Engineer: An arginine on a target helix meets tyrosine, aspartate and valine side chains of this antibody Fv. The target is ribosomal RNA large subunit methyltransferase H from Betaproteobacteria.

Target sequence: MARLHVLAVSARLPDWAEAACADYARRMPRGYEVARIAIRNGKRLHAALPKGARLVALDERGKDFTTAQFSALLNIETAFVIGGPDGLDEGIKRQSALLLRVSSLTLPHALAQVVLMEQLYRAATLLTGHPYHRS

Starting Fv: VH: QVQLQESGPGLVKPSQTLSLTCSFSGFSLSDSLVAVGWIRQPSGKGLEWLAHIYHDDVKFYNPSLKSRLTISKDTSKNQVSLKITSVTAADTAVYFCARIETTIRAFDSWGQGTLVTVSS VL: DIQMTQSTSSLSASVGDRVTITCRASQSINNELNWYQQKPGKAVKLLIYWAKLLESGVPSRFSGSGSGTDYTLTISSLQQEDFATYFCQQVLSDSWTFGQGTKLEIK

Co-folded model of the target and the binder:
């Protein structure tokens, strides 16, 4: 099935953000399971990248997508990468198939991770016909 | 507005080095979200990617031509240069430079092209 | 490396026709494919990126589709200004490659 990965460079999420991300991950429809991986040190990110997965990096200057456009990313194994406060390494960004922006507003790292998980859940419910995506 | 313009010698003799310059405006290679590349088109034929260069001087080359290509930039002058060594008639083409929008990995703005003829 | 094939080198159509141009990759490219339009005397223009997404300012009569190895560019109602050569390009690998082009001639 499609394998989705969220790799986030962060020391630790606040309890509210961890709970929210875990809840969305648990609710992902069959075939759209998400593995979440926290990376404490950005230098370890390269070694943690799943082999063969398409990379999509989150970047505040990235491309805006609609929900429909974002859902099209879920058709193959995809690793979504979120940098820490210092951003992502240039090599990771260059290796990425897309740089994605989740908001035109600046978001703190923890909230950006929650937003990504919500959008993954929304996109997957769109693809499977679950009523959640209608809101 | 983004503009790119190629300049080159027009005519080059076989075995010599072809030097091209791309001058651009409306963006800067200090921006990590753009890059500049070179593409060529022989008469009546398709497009062939040659090389591109990022703000941090990381470079990519077409593997079939890599031993003959050198790309470089001058960020302060808004210029990117390409050299092709040991040219032959097969290098006769229109040469384009173009901006790469790195968020989508596409050539989103192109120059008009400059014809280079390799002839003895 | 990854070869891109546009099996039709030229085709003719009339204003108002629906036109489809095809592009095939030698291996799956995961929708990492762009479409370009080239007109004589004009700069090459990006039309579609990521196989399906219109670049800003491109008319909605253009659309892209496909997956895996097989991709298409469709013009739903051909206009006089659409006379051009169309190229696909893969950007999955570090060695970017174009198709040979399809020249669209308007009767």
């Amino acid at each position: 099935m499609a394998r989705l990965h969220v790799l986030a460079v962060s020391a630790r999420l606040p309890d509210w953000a961890e709970a929210a991300c875990a809840d969305y991950a648990r609710r992902m429809p069959r075939g759209y399971e998400v593995a979440r991986i926290a990376i404490r040190n950005g230098k370890r990110l390269h070694a943690a990248l799943p082999k063969g997965a398409r990379l999509v990096a989150l970047d505040e200057r990235g491309k805006d997508f609609t929900t429909a456009q974002f859902s099209a990313l879920l058709n193959i194994e995809t690793a979504f990468v979120i940098g820490g406060p210092d951003g992502l390494d240039e090599g990771i960004k260059r290796q990425s198939a897309l740089l994605l922006r989740v908001s035109s507003l600046t978001l703190p790292h923890a909230l950006a991770q929650v937003v990504l998980m919500e959008q993954l859940y929304r996109a997957a419910t769109l693809l499977t016909g679950h009523p959640y995506h209608r809101s | 507005q983004v503009q790119l313009q190629e300049s080159g010698p027009g005519l080059v003799k076989p075995s010599q080095t072809l030097s091209l310059t791309c001058s651009f405006s409306g963006f800067s290679l200090s921006d990590s979200l753009v890059a500049v590349g070179w593409i060529r088109q022989p008469s009546g034929k398709g497009l062939e990617w040659l090389a591109h260069i990022y703000h941090d001087d990381v470079k990519f080359y077409n593997p079939s031509l890599k031993s003959r290509l050198t790309i470089s930039k001058d960020t302060s002058k808004n210029q990117v240069s390409l050299k092709i060594t040991s040219v032959t008639a097969a290098d006769t083409a229109v040469y384009f430079c173009a901006r790469i929008e790195t968020t989508i990995r596409a050539f989103d703005s192109w120059g008009q092209g400059t014809l280079v003829t390799v002839s003895s | 490396d990854i070869q891109m094939t546009q099996s039709t080198s030229s085709l003719s159509a009339s204003v108002g026709d629906r036109v489809t141009i095809t592009c095939r990759a030698s291996q799956s490219i995961n929708n990492e494919l762009n479409w370009y339009q080239q007109k004589p005397g004009k700069a090459v223009k990006l039309l579609i990126y990521w196989a399906k997404l219109l670049e800003s300012g491109v008319p909605s009569r253009f659309s892209g589709s496909g997956s895996g190895t097989d991709y298409t560019l469709t013009i739903s109602s051909l206009q006089q200004e659409d006379f051009a050569t169309y190229f696909c390009q893969q950007v999955l690998s570090d060695s970017w490659t174009f198709g040979q082009g399809t020249k669209l001639e308007i009767k």

With each chain numbered sequentially, how does the interface look?

Analyst: That arginine is target R94, which forms a salt bridge with heavy-chain D56 and lies against heavy-chain Y54 and V58. CDR-H1 meets target R61, CDR-H3 reaches target K63, A97 and L99, and CDR-L2 covers a largely nonpolar patch around target F65, L73 and L98. All structures and binding changes here come from computation, with no measurement to confirm them.

Engineer: What does heavy-chain T103V with light-chain E32V do?

Analyst: Predicted binding is essentially unchanged, so the parent sequence, the best design so far, stays. In CDR-H3, valine keeps threonine's packing and backbone hydrogen bond with target L99 and adds target G62. In CDR-L1, valine still touches target A97 and also reaches target R54. The added contacts bring no clear benefit.

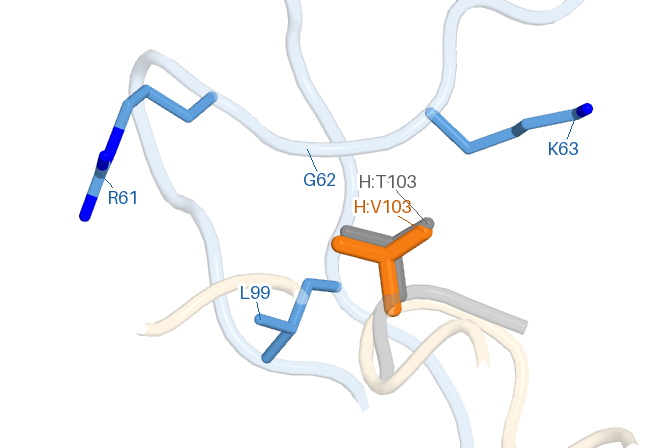
Heavy-chain T103V near target R61, G62, K63 and L99, with the old side chain gray, the new one orange and target residues blue. These views use one predicted model apiece and draw its polar contacts as dashes; the text goes by what most predictions agree on, which may be fewer bonds.

Engineer: And light-chain L92Y, in CDR-L3?

Analyst: It is predicted to be harmless, but offers no gain and is not kept. Neither leucine nor tyrosine makes lasting contact with the target here.

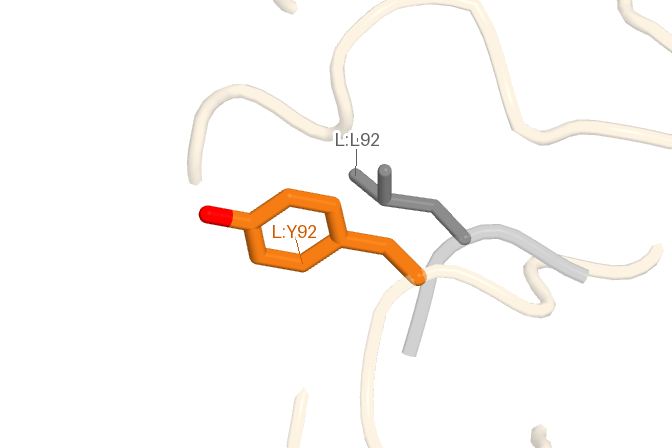
Light-chain L92Y, with no target residue close enough to draw.

Engineer: How about heavy-chain D56P, in CDR-H2?

Analyst: Computed binding goes down sharply. The mutant cannot be placed reliably on the target, so the reason is an inference: proline removes the charge that pairs with target R94 and may also distort the loop.

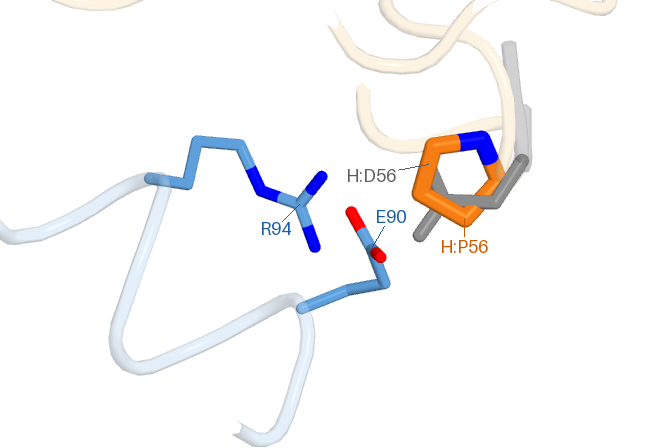
Heavy-chain D56P laid onto the parent's pose, near target E90 and R94.

Engineer: What happens with heavy-chain L33Q/R105L?

Analyst: This mutant comes out far behind in the prediction, with no dependable binding geometry. In the parent, heavy-chain L33 rests against target R61 and heavy-chain R105 against target A97. Disturbing either contact could be costly, and the two swaps cannot be judged separately.

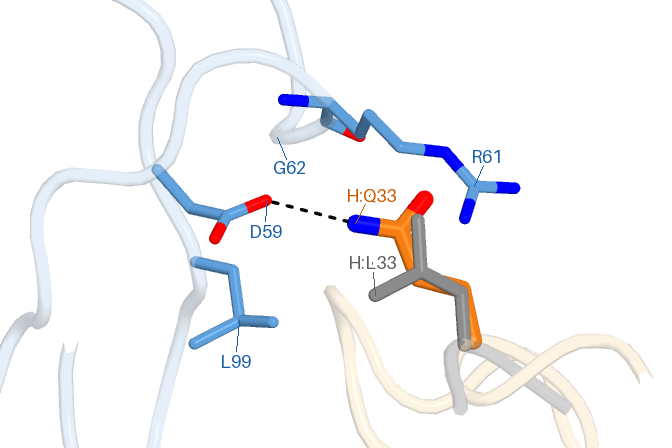
Heavy-chain L33Q with target D59, R61, G62 and L99.

Engineer: What about heavy-chain F60D, in CDR-H2?

Analyst: Computed binding stays about level, and the parent sequence stands. Phenylalanine only grazes target R94, and aspartate makes no steady contact. Simply putting an acid near that arginine seems insufficient for a salt bridge.

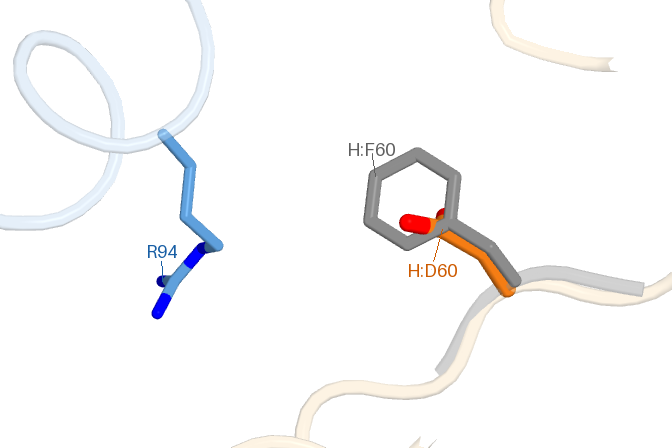
Heavy-chain F60D with target R94.

Engineer: How does heavy-chain H55N with light-chain N30E fare?

Analyst: It comes out about even in the prediction and is not carried forward. The heavy-chain swap gives up histidine's contact with target E90, while the light-chain glutamate touches target I76 as asparagine does. The histidine contact appears dispensable, at least in this pairing.

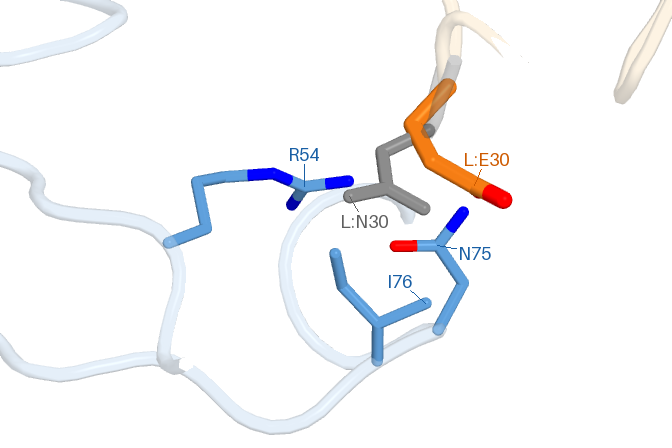
Light-chain N30E with target R54, N75 and I76.

Engineer: And light-chain N30Q/K52I?

Analyst: Predicted binding is improved, and this becomes the parent sequence. In CDR-L1, the longer glutamine trades contact with target I76 for a hydrogen bond to the backbone of target G52. In CDR-L2, where lysine has no steady partner, isoleucine settles against target A72, a nonpolar helix residue. Light-chain framework Y49 also gains contact with target L98. Either swap, or both, could be responsible.

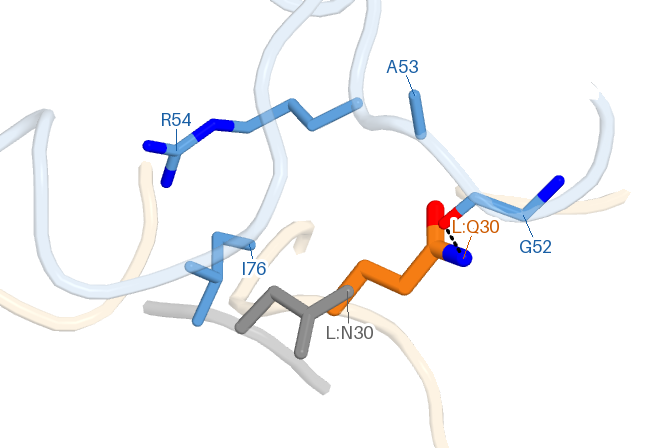
Light-chain N30Q with target G52, A53, R54 and I76.

Engineer: On that parent, what does heavy-chain D56Q do?

Analyst: It is predicted to be very harmful, leaving no trustworthy model of the complex. Glutamine can hydrogen bond but cannot replace the salt bridge to target R94. Since glutamine and proline both fare badly, losing aspartate's charge is a plausible common cause.

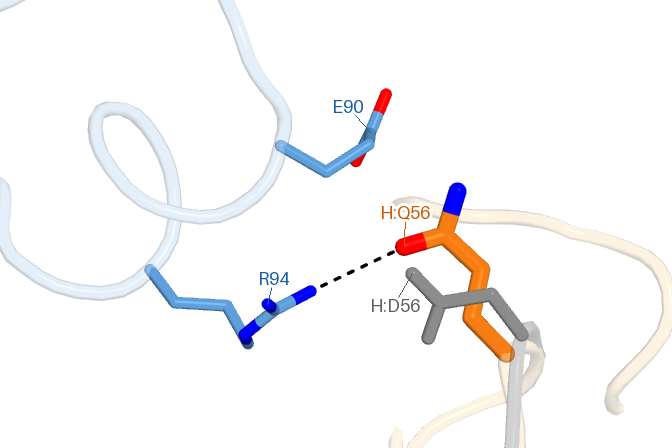
Heavy-chain D56Q with target E90 and R94.

Engineer: What about light-chain Q30R?

Analyst: Predicted binding is about the same, so glutamine stays. Arginine keeps the hydrogen bond to the target G52 backbone and adds contact with target I76. However, light-chain Y49 loses target L98 and light-chain I52 loses target A72, so gains and losses may cancel.

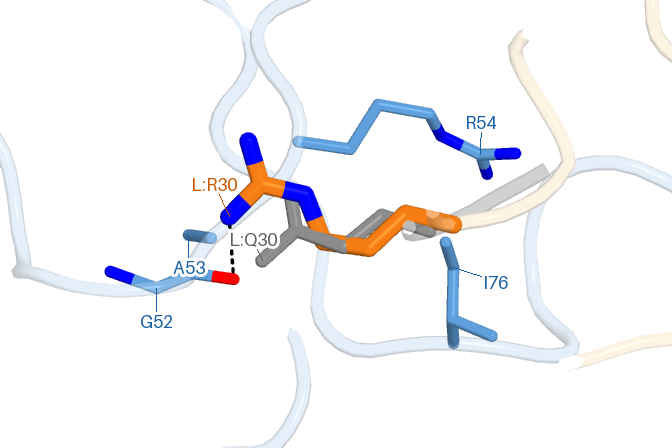
Light-chain Q30R with target G52, A53, R54 and I76.

Engineer: How does heavy-chain T103E fare?

Analyst: Predicted binding is greatly reduced, and the mutant's placement is uncertain. Threonine sits against target L99, with their backbones hydrogen bonded. The similarly sized valine preserves that arrangement, so a longer, charged glutamate probably fits poorly at such close quarters.

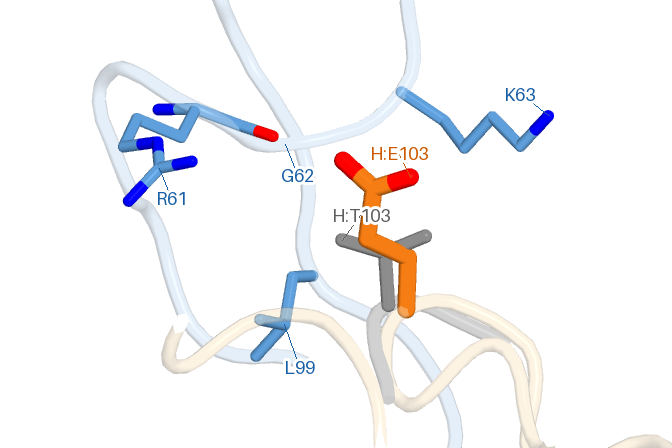
Heavy-chain T103E with target R61, G62, K63 and L99.

Engineer: What happens with light-chain L53F/L92Y?

Analyst: The mutant comes out ahead in the prediction, and both swaps join the parent sequence. In CDR-L2, phenylalanine keeps leucine's contacts with target F65 and Q69 and extends to target A72 and L73, while light-chain I52 loses its contact with A72. The tyrosine still has no steady partner and is neutral alone in the starting design. That suggests the ring covers the nonpolar patch better, though no mutant isolates it.

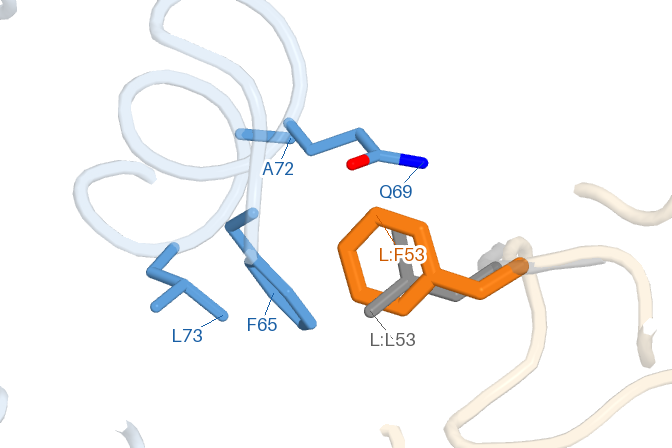
Light-chain L53F with target F65, Q69, A72 and L73.

Engineer: And heavy-chain T103E on this updated parent?

Analyst: Computed binding again goes down steeply, with no reliable bound arrangement. The light-chain changes do not make up for glutamate, which presumably still disrupts the close approach to target L99.

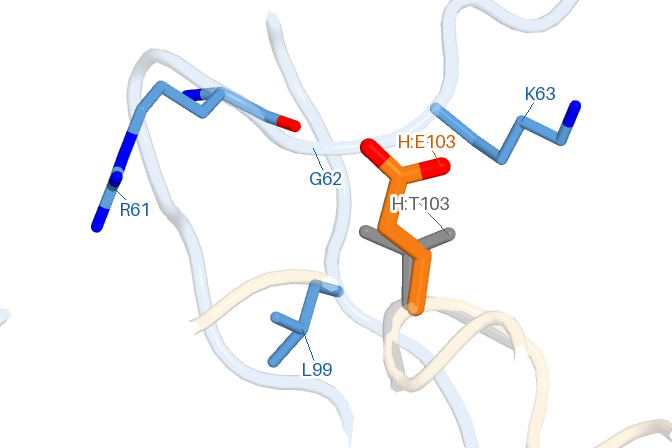
Heavy-chain T103E in the updated parent, with target R61, G62, K63 and L99.

Engineer: What does heavy-chain I104D do, in CDR-H3?

Analyst: It is predicted to be harmful, so isoleucine stays. Aspartate forms a salt bridge with target K63, but isoleucine lies against both that lysine and target L98. Packing is also lost between heavy-chain R105 and target A97, light-chain Y49 and target L98, and light-chain F53 and target A72. Those nonpolar contacts seem worth more than the salt bridge, even with new hydrogen bonds from heavy-chain R105 to the backbone of target R94 and S96.

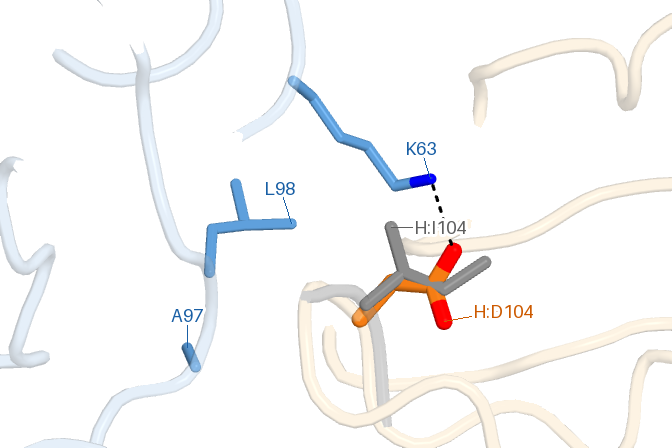
Heavy-chain I104D with target K63, A97 and L98.

Engineer: How about light-chain E32D, in CDR-L1?

Analyst: Computed binding goes up, and the swap enters the parent sequence. Glutamate touches target A97, whereas aspartate lies against target R54 and forms a salt bridge with it. The shorter side chain apparently positions the same charge better. Nearby, light-chain Q30 gains contact with target R54, and light-chain W50 trades that arginine for target I76.

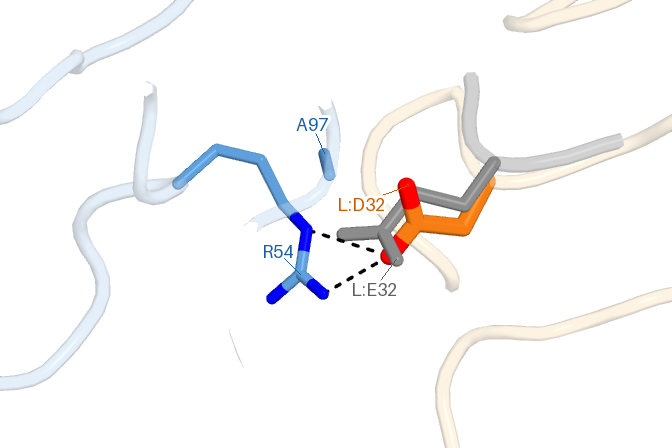
Light-chain E32D with target R54 and A97.

Engineer: And heavy-chain Y54E with light-chain F53M?

Analyst: That pair comes out far behind in the prediction and is dropped. In CDR-H2, glutamate keeps tyrosine's contact with target R94 and adds a salt bridge, but heavy-chain D56 now sits close to the like-charged target E90. Methionine retains target F65, Q69 and L73 while losing A72. Crowded negative charges or the loss of either aromatic ring could explain the fall.

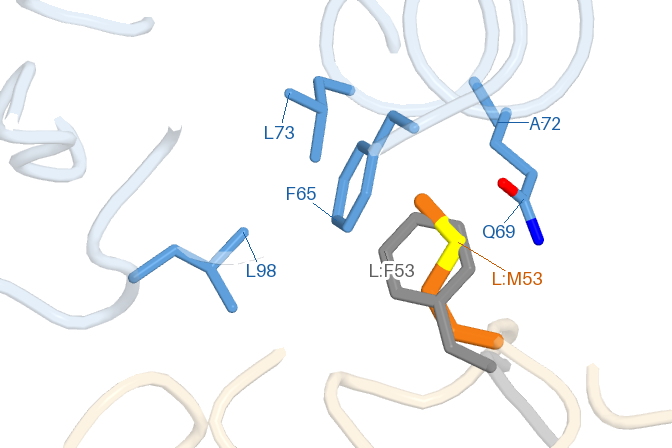
Light-chain F53M with target F65, Q69, A72, L73 and L98.

Engineer: Which design is best overall?

Analyst: The one with light-chain N30Q/E32D/K52I/L53F/L92Y and the original heavy chain. Its predicted binding is greatly improved over the start, and its interface is modelled with confidence. Light-chain Y92 now touches target R54, although heavy-chain R105 puts a like charge near that same arginine.

Final Fv: VH: QVQLQESGPGLVKPSQTLSLTCSFSGFSLSDSLVAVGWIRQPSGKGLEWLAHIYHDDVKFYNPSLKSRLTISKDTSKNQVSLKITSVTAADTAVYFCARIETTIRAFDSWGQGTLVTVSS VL: DIQMTQSTSSLSASVGDRVTITCRASQSIQNDLNWYQQKPGKAVKLLIYWAIFLESGVPSRFSGSGSGTDYTLTISSLQQEDFATYFCQQVYSDSWTFGQGTKLEIK

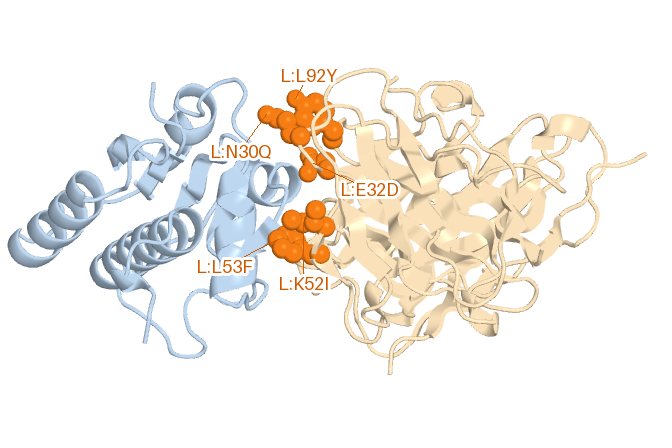
The whole final complex, with the target pale blue, the binder pale orange and side chains that differ from the start as orange spheres.

Engineer: So what does this target want from a binder?

Analyst: On the heavy chain, the predictions favor aspartate at 56 facing target R94, compact threonine or valine at 103 against target L99, and nonpolar isoleucine at 104 against target K63 and L98. Heavy-chain L33, Y54 and R105 look worth keeping, though that evidence comes from paired swaps.

On the light chain, they favor the short acid aspartate at 32 for target R54. With less certainty, they favor an aromatic ring at 53 over target F65, Q69, A72 and L73, and a long hydrogen bond donor at 30 reaching target G52.

They argue against removing the charge at heavy-chain 56 or putting acids at heavy-chain 103 and 104. Although the site is rich in basic residues, a new salt bridge is predicted to help only where the surrounding packing largely survives.